The binder covers a largely β-stranded surface of an ASPIC/UnbV domain-containing protein from an Acidobacteriota bacterium, where arginines and lysines lie among nonpolar side chains.

Target sequence: MNGPAYLLRNDGGNADHWMEIKTVGRESNRDGIGARVEVRTGAERQIDEVRSGGSYLSQNDLRLHFGLGSHVMVDEVTLRWPSGRVDRLRKVPANRLIIVEEGKGLVRAQP

The binder is a 122-residue nanobody, and numbering is sequential along each chain rather than by an antibody scheme.

Starting nanobody: QVQLQESGGGLVQAGGSLRLSCAASGTPLSDYISGWYRQAPGKERELVAGIIGFDLTNYADSVKGRFTISRDNAKNTVYLQMNSLKPEDTAVYYCAVEKEFGSEGEPDEEYWGQGTQVTVSS

Computed backbone of the complex, before any changes:
Amino acid sequence: MNGPAYLLRNDGGNADHWMEIKTVGRESNRDGIGARVEVRTGAERQIDEVRSGGSYLSQNDLRLHFGLGSHVMVDEVTLRWPSGRVDRLRKVPANRLIIVEEGKGLVRAQP
Amino acid sequence: QVQLQESGGGLVQAGGSLRLSCAASGTPLSDYISGWYRQAPGKERELVAGIIGFDLTNYADSVKGRFTISRDNAKNTVYLQMNSLKPEDTAVYYCAVEKEFGSEGEPDEEYWGQGTQVTVSS
């Protein structure tokens, strides 16, 4: 059957922006499993949780993905860690993987 | 108290270049996200470019390849190099800084300059 949606989603050159987030725990477990992450762009909010579900033993399997539409920047990322700590990152540029460490914030970004 | 002083705006012909500067006092800029925003009459303010730390930058799609943000921590100054200017780049340009990272309960810190006019004639 024609037209899996994947072809359109992976065009790469369109205006749709994105962010992927990898968590690194310190008081929490090292991978940050159970962290709840909220991404705000304008009035829109999205939330997801870092899960160990399935067969996921790789760094890539623990990344969260957020579609940002036309926004070139995330206004705020809120991370609620399993330890109970709540961290915030503000004004994070889109279109990259960010690696966020509990209590330290943004420690690495990759396009 | 953090204060931001913008300079470098003015009138330029299309195709020309300007370099905006934003000198900060009262705190090291290395502790802050720095960004340039612009607002044309009757339009919403939009992010033009941002810089976090030394290397992480972001640009509005409309200025990519033409504008470059940079920061000189020794001079405590953030710059916007604007090349290949177009009439639609005409706006008041604002420098802003804010803390990028914090914990819940910490006060927000955000500071803005007064703005500098950039006018690009056709």
């Amino acid at each position: 059957m024609n037209g899996p949606a994947y072809l359109l989603r992976n065009d790469g050159g369109n205006a749709d922006h994105w962010m992927e987030i990898k968590t690194v725990g310190r008081e929490s477990n090292r991978d940050g499993i159970g962290a709840r992450v909220e991404v705000r762009t304008g009035a829109e909010r999205q939330i997801d949780e870092v899960r160990s579900g399935g067969s996921y033993l790789s760094q890539n399997d623990l990344r969260l993905h957020f579609g940002l539409g036309s926004h070139v920047m995330v206004d705020e990322v809120t991370l609620r860690w399993p330890s109970g700590r709540v961290d915030r990152l503000r004004k994070v540029p889109a279109n990259r993987l960010i690696i966020v460490e509990e209590g330290k914030g943004l420690v690495r970004a990759q396009p | 108290q953090v204060q931001l002083q913008e300079s470098g705006g003015g009138l330029v012909q299309a195709g020309g270049s300007l370099r905006l500067s934003c000198a900060a006092s009262g705190t090291p800029l290395s502790d802050y996200i720095s960004g340039w925003y612009r607002q044309a009459p009757g339009k919403e303010r939009e992010l033009v470019a941002g810089i976090i730390g030394f290397d992480l930058t972001n640009y509005a799609d409309s200025v990519k390849g033409r504008f470059t943000i940079s920061r000189d921590n020794a001079k405590n100054t953030v710059y916007l190099q604007m090349n290949s200017l177009k009439p639609e780049d005409t706006a008041v340009y604002y420098c802003a800084v804010e803390k990028e990272f914090g914990s819940e309960g910490e006060p927000d810190e955000e500071y803005w300059g007064q703005g500098t006019q950039v006018t690009v004639s056709s």

Initially, the binder's CDR3 runs along target residues Arg85 to Arg90, making backbone hydrogen bonds, while CDR1 meets target Lys91 and CDR2 rests near target Pro93. Every structure here is computed, and every change in binding is a prediction rather than a measurement. Each round makes substitutions in the best design so far and is compared with it.

Round 1 combines p.Leu56Thr and p.Tyr59Phe in CDR2. Leu56 rests against target Pro93, Arg96 and Ala109, while Tyr59 has no stable contact. The variant is predicted to bind far more weakly and is dropped. It cannot be placed reliably on the target. Smaller, polar threonine may cover this patch poorly, although the substitutions are not tested separately.

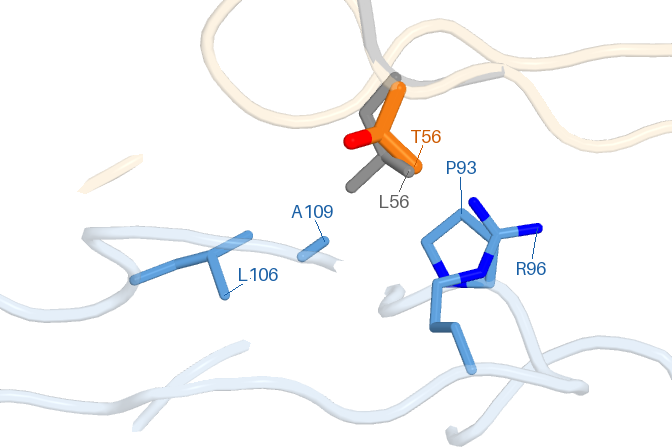
The p.Leu56Thr variant is overlaid on the earlier pose near target Pro93, Arg96 and Ala109, with the old side chain gray, the new one orange and target residues blue. Each close-up shows one of several predicted models, with close polar atoms joined by dashes; only those that persist from model to model count as bonds in the text.

Round 2 makes p.Glu100Gln and p.Phe101Ile in CDR3. Glu100 shares a backbone hydrogen bond with target Arg90, and Phe101 lies against target Asp87, Leu89 and Gly103 to Gly105. The pair is predicted to impair binding and is discarded. The binding geometry becomes uncertain. Isoleucine may not replace the broad aromatic face, but glutamine could also contribute.

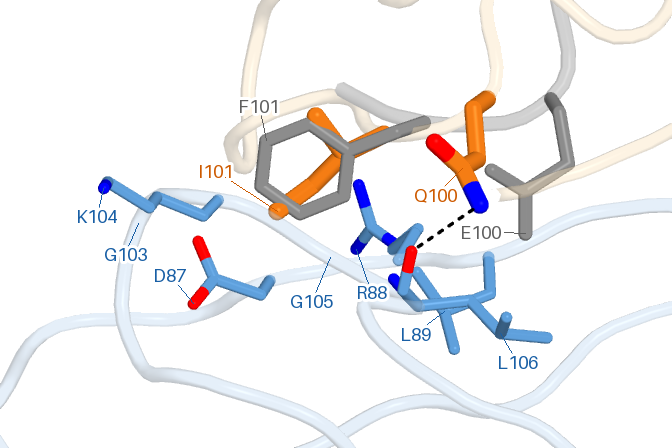
Substitutions p.Glu100Gln and p.Phe101Ile are shown with target Asp87, Arg88, Leu89 and Gly103 to Leu106.

Round 3 tests p.Glu98Asp, shortening a CDR3 side chain that touches target Lys91. Predicted binding is essentially unchanged, and the starting design stays. Binder Asp98 and Glu110 form salt bridges with target Lys91, while binder Ser103 loses its hydrogen bond to target Asp87. These changes may offset each other.

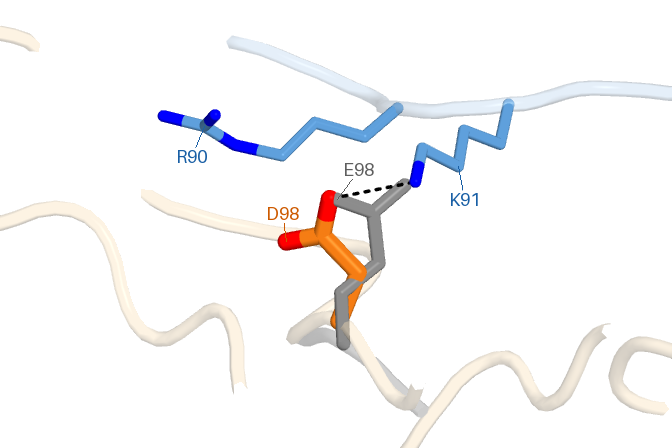
Substitution p.Glu98Asp is shown with target Arg90 and Lys91.

Round 4 pairs p.Glu100Ala with p.Asp108Glu in CDR3. Glu100 bonds to the backbone of target Arg90, and Asp108 forms a salt bridge with that arginine. The variant is predicted to bind about as tightly and is not kept. Both interactions survive, plausibly because one needs only the main chain and the other retains an acid.

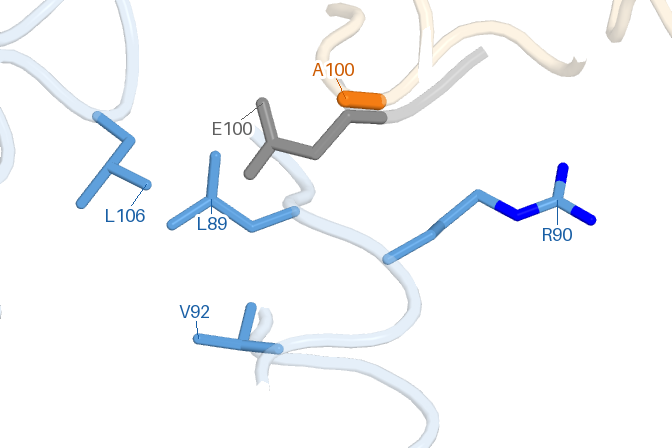
Substitution p.Glu100Ala is shown with target Leu89, Arg90, Val92 and Leu106.

Round 5 introduces p.Ile33Trp in CDR1, where isoleucine touches target Lys91. It is predicted to improve binding greatly, giving a new best design so far. Tryptophan keeps that contact and reaches target Met73. Binder Asn58 also meets this methionine, and binder Glu104 gains a salt bridge with target Arg88. The large indole ring probably buries nonpolar surface that isoleucine cannot span.

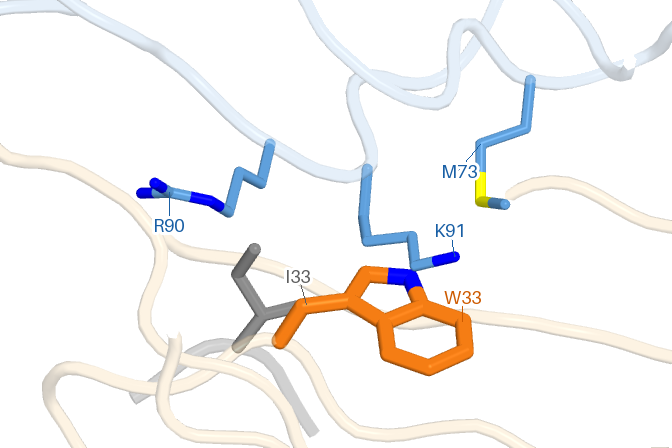
Substitution p.Ile33Trp is shown with target Met73, Arg90 and Lys91.

Round 6 makes p.Asn58Asp in CDR2, where asparagine contacts target Val72, Met73 and Pro93. The result is predicted to bind much more weakly and is set aside. Aspartate loses the methionine contact, and binder Phe54 and Leu56 part from target Leu106 and Arg96, respectively. Because size hardly changes, the likely cost is a charge held against nonpolar surface.

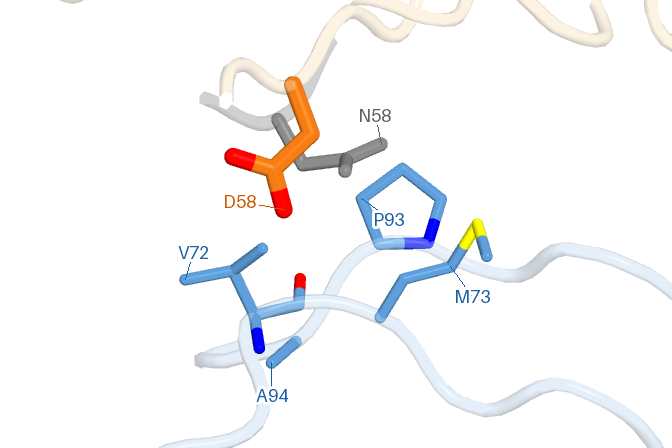
Substitution p.Asn58Asp is shown with target Val72, Met73, Pro93 and Ala94.

Round 7 combines p.Trp33Tyr and p.Gly102Ala. Trp33 spans target Met73 and Lys91, and Gly102 in CDR3 bonds to the backbone of target Arg88. Together they are predicted to impair binding, so neither is kept. The backbone bond persists, but tyrosine misses the methionine, and salt bridges to target Lys91 and Arg80 disappear. Either the smaller ring or the less flexible loop could be responsible.

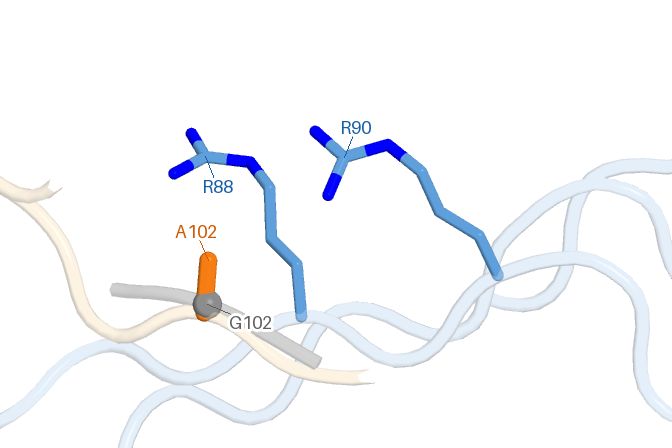
Substitution p.Gly102Ala is shown with target Arg88 and Arg90.

Round 8 reverses a CDR3 charge with p.Lys99Glu, at a residue that only grazes target Arg90. The variant is predicted to bind more weakly and is dropped. Glutamate finds no lasting partner, and binder Glu104 loses its bridge to target Arg88. Direct contacts explain little here, so the effect may involve loop conformation.

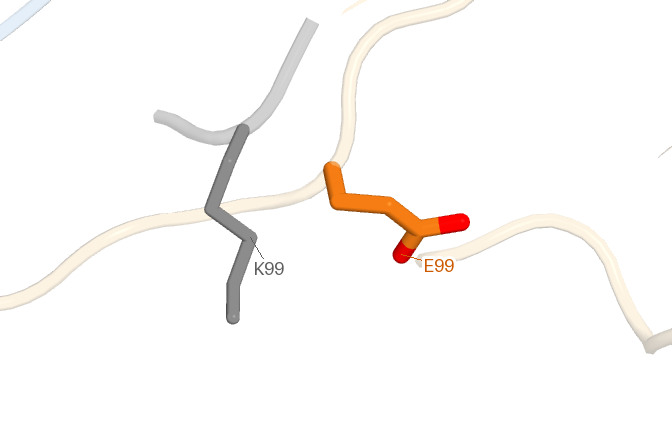
Substitution p.Lys99Glu is shown, with no target residue near enough to draw.

Round 9 makes p.Leu56Val and p.Asn58Leu. In the current model, Leu56 touches target Arg96 and Ala109, and Asn58 touches target Val72, Met73 and Pro93. Binding is predicted to be impaired, and the pair is discarded. Val56 gains target Pro93 but loses Ala109, Leu58 loses target Val72, and binder Thr57 no longer hydrogen-bonds to target Arg96. Shape, and not just hydrophobicity, seems to matter in CDR2.

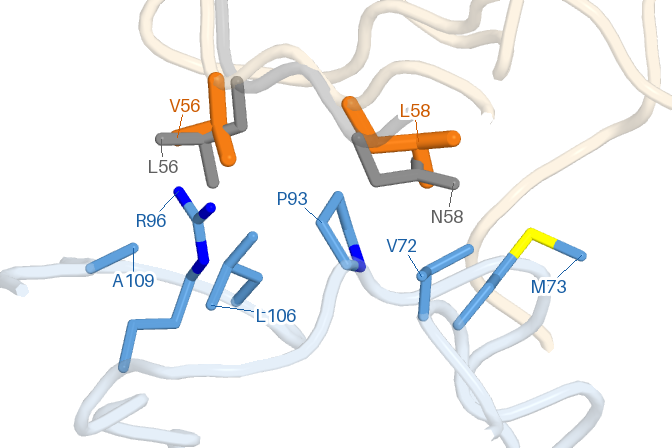
Substitutions p.Leu56Val and p.Asn58Leu are shown with target Val72, Met73, Pro93, Arg96 and Ala109.

Round 10 joins p.Tyr59Thr to p.Glu104Asn. Tyr59 brushes target Val72, while Glu104 in CDR3 forms salt bridges with target Arg80 and Arg88 and bonds to the backbone of target Val86. This design is predicted to bind more weakly and is not retained. The valine contacts remain, but neutral asparagine cannot form the bridges. That is a plausible cause, though threonine's share is unknown.

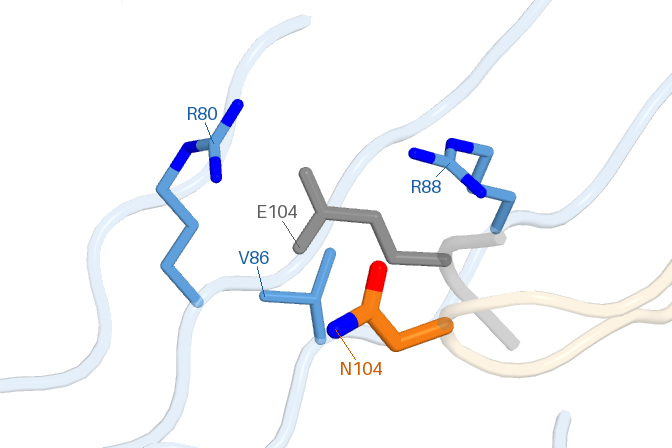
Substitution p.Glu104Asn is shown with target Arg80, Val86 and Arg88.

Round 11 tests p.Glu100Ser with p.Asp108Ala, replacing the acids that hold target Arg90 by a backbone bond and a salt bridge, respectively. Little change in binding is predicted, and neither is adopted. Serine keeps the backbone bond, while alanine makes only marginal contact. Neither charge appears essential.

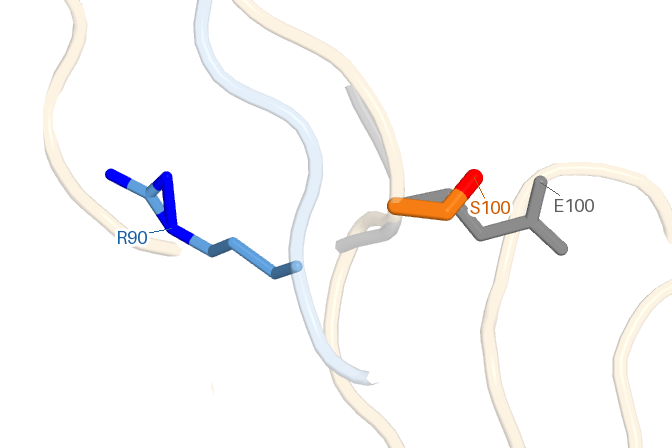
Substitution p.Glu100Ser is shown with target Arg90.

Round 12 isolates p.Asp108Ala, again at the salt bridge with target Arg90. The variant is predicted to bind about equally well, so aspartate stays. The bridge vanishes, as do binder Phe54's contacts with target Leu106 and Val107. A salt bridge can contribute little when water solvates the separated charges nearly as well, which may apply here.

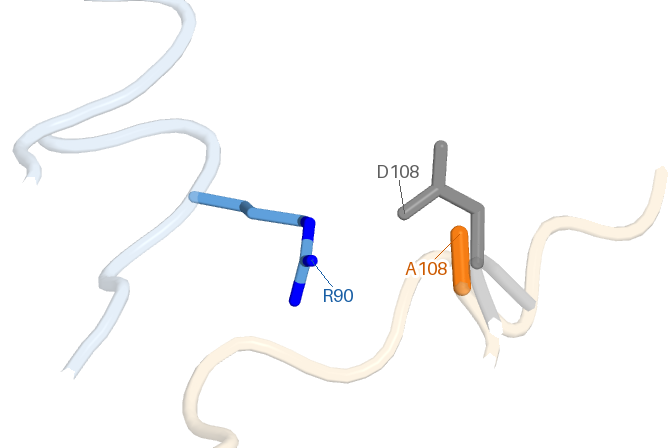
Substitution p.Asp108Ala is shown with target Arg90.

Round 13 makes p.Glu100Val, at the backbone bond to target Arg90. The variant is predicted to bind more tightly and becomes the best design so far. The bond remains and no new contact appears, while binder Phe54 and Asn58 actually lose some, so contacts do not explain the gain. Valine's β-branching may favor the extended conformation needed for strand pairing, an advantage alanine and serine lack.

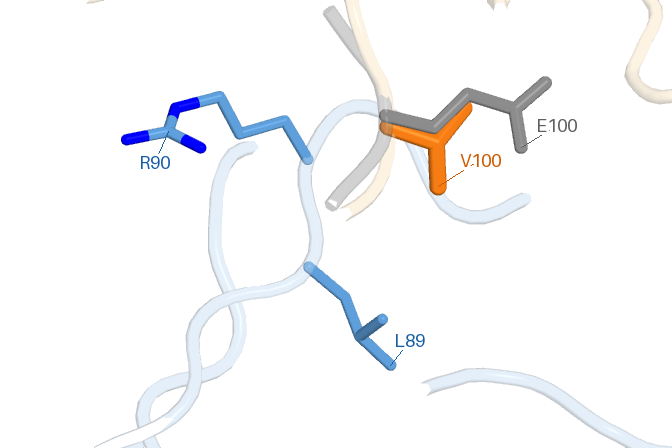
Substitution p.Glu100Val is shown with target Leu89 and Arg90.

Round 14 introduces p.Leu56Met, where leucine lies against target Pro93, Arg96 and Ala109. Predicted binding holds steady, and leucine is retained. Methionine preserves these contacts and adds target Leu106, suggesting that either long nonpolar side chain serves this patch.

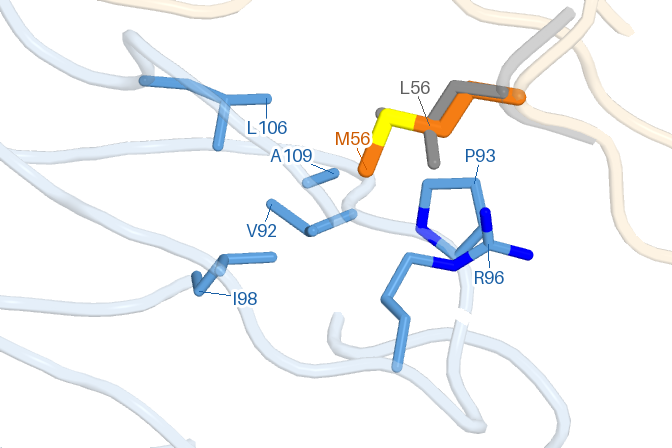
Substitution p.Leu56Met is shown with target Pro93, Arg96, Leu106 and Ala109.

Round 15 tests p.Gly53Lys at a CDR2 position with no consistent target contact. It is predicted to leave binding much the same and is not carried forward. Lysine touches target Leu106 and hydrogen-bonds to its backbone, while binder Glu104 loses target Arg88. The cost of immobilizing a flexible side chain may cancel the added contact.

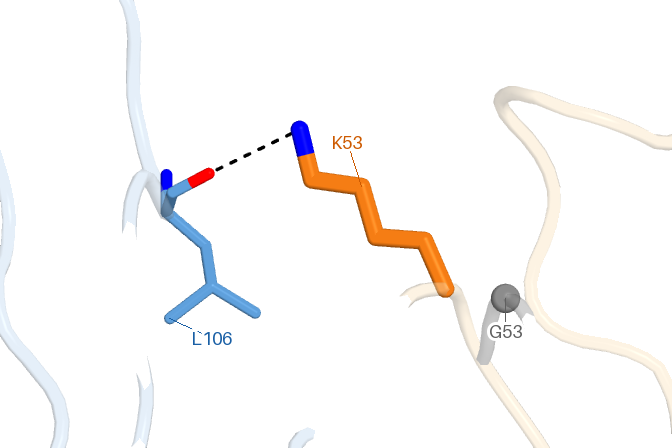
Substitution p.Gly53Lys is shown with target Leu106.

Round 16 combines p.Val100Trp and p.Gly102Arg, whose original residues bond to the backbones of target Arg90 and Arg88. The pair is predicted to impair binding severely and is dropped. Both bonds persist, and tryptophan reaches target Leu89, Gly105 and Leu106. The new arginine forms a salt bridge with target Glu76 but sits close to target Arg88 and Arg90. Repulsion, crowding or both probably outweigh the extra contacts.

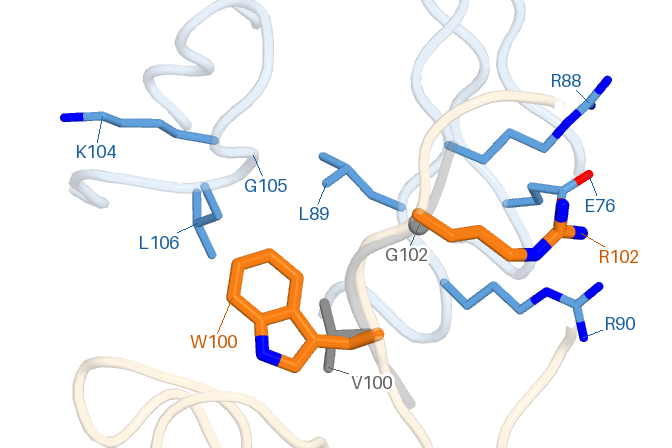
Substitutions p.Val100Trp and p.Gly102Arg are shown with target Glu76, Arg88, Leu89, Arg90 and Leu106.

Round 17 makes p.Lys99Gly, removing the side chain of a residue that skims target Arg90. The design is predicted to bind more weakly, so lysine stays. The faint contact remains, but neighboring binder Glu98 no longer rests against that arginine. Glycine may make the loop too flexible.

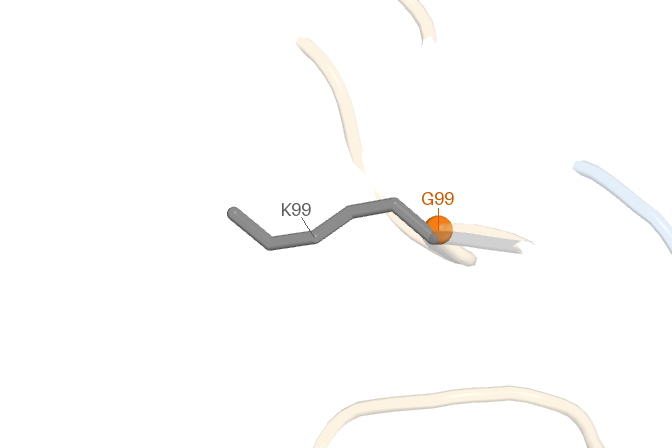
Substitution p.Lys99Gly is shown, with no target residue within drawing range.

Round 18 tries p.Lys99Leu at the same lightly touching position. No appreciable change in binding is predicted, and it is not adopted. Leucine likewise just brushes target Arg90. Taken with the glutamate and glycine results, this suggests that a sizable, non-acidic side chain supports the loop, with no need for positive charge.

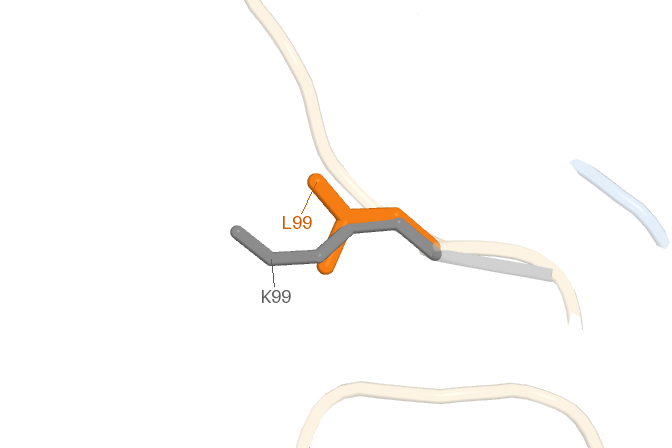
Substitution p.Lys99Leu is shown, with no target residue close enough to include.

Round 19 pairs p.Glu98Asp with p.Ser103Lys in CDR3. Glu98 now forms salt bridges with target Arg90 and Lys91, and Ser103 hydrogen-bonds to target Arg85. The combination is predicted to improve binding, and both substitutions are kept. Aspartate maintains the bridges and binder Glu110 gains one with target Lys91, but Lys103 trades the hydrogen bond for proximity to a like charge. The contacts do not clearly explain the gain. Because p.Glu98Asp alone was neutral in an earlier background and p.Ser103Lys is never isolated, neither can be given the credit.

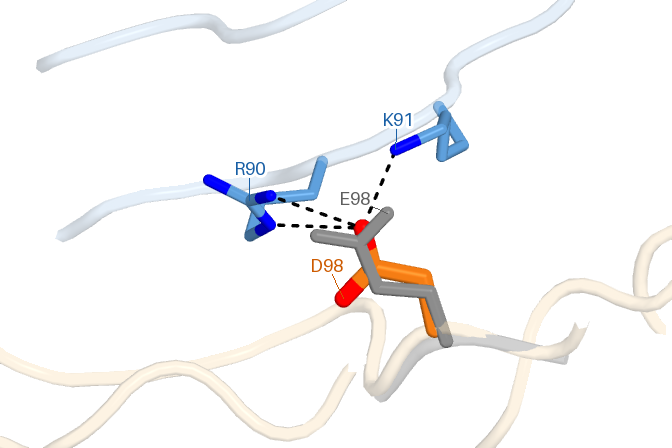
Substitution p.Glu98Asp is shown with target Arg90 and Lys91.

The best design overall carries p.Ile33Trp, p.Glu98Asp, p.Glu100Val and p.Ser103Lys. It is predicted to bind far more tightly than the starting nanobody, with a confidently modelled interface.

Final nanobody: QVQLQESGGGLVQAGGSLRLSCAASGTPLSDYWSGWYRQAPGKERELVAGIIGFDLTNYADSVKGRFTISRDNAKNTVYLQMNSLKPEDTAVYYCAVDKVFGKEGEPDEEYWGQGTQVTVSS

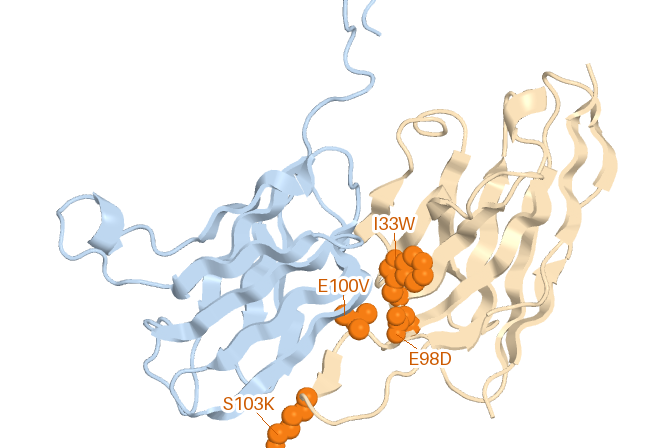
The final complex is shown with the target pale blue, the binder pale orange and the side chains that differ from the start as orange spheres.

For this target, the predictions favor a binder whose CDR3 pairs with the backbone at target Val86, Arg88 and Arg90, using a compact, β-branched valine at binder position 100. The clearest single gain comes from tryptophan at binder position 33, spanning target Met73 and Lys91. In CDR2, leucine or methionine at 56 suits the surface around target Pro93, Arg96 and Ala109, and neutral asparagine at 58 does better than aspartate. Binder Phe101, Gly102 and Glu104 appear worth keeping, although each is replaced only alongside another substitution. Acids at binder positions 98 and 104 complement the target's basic residues, whereas the one at 108 seems dispensable.

The predictions argue against negative charge at binder position 58, glutamate or glycine at 99, and bulky tryptophan at 100 combined with arginine at 102. Smaller residues at 56 are also suspect, though tested only in pairs. Additional contacts or salt bridges do not by themselves ensure tighter predicted binding.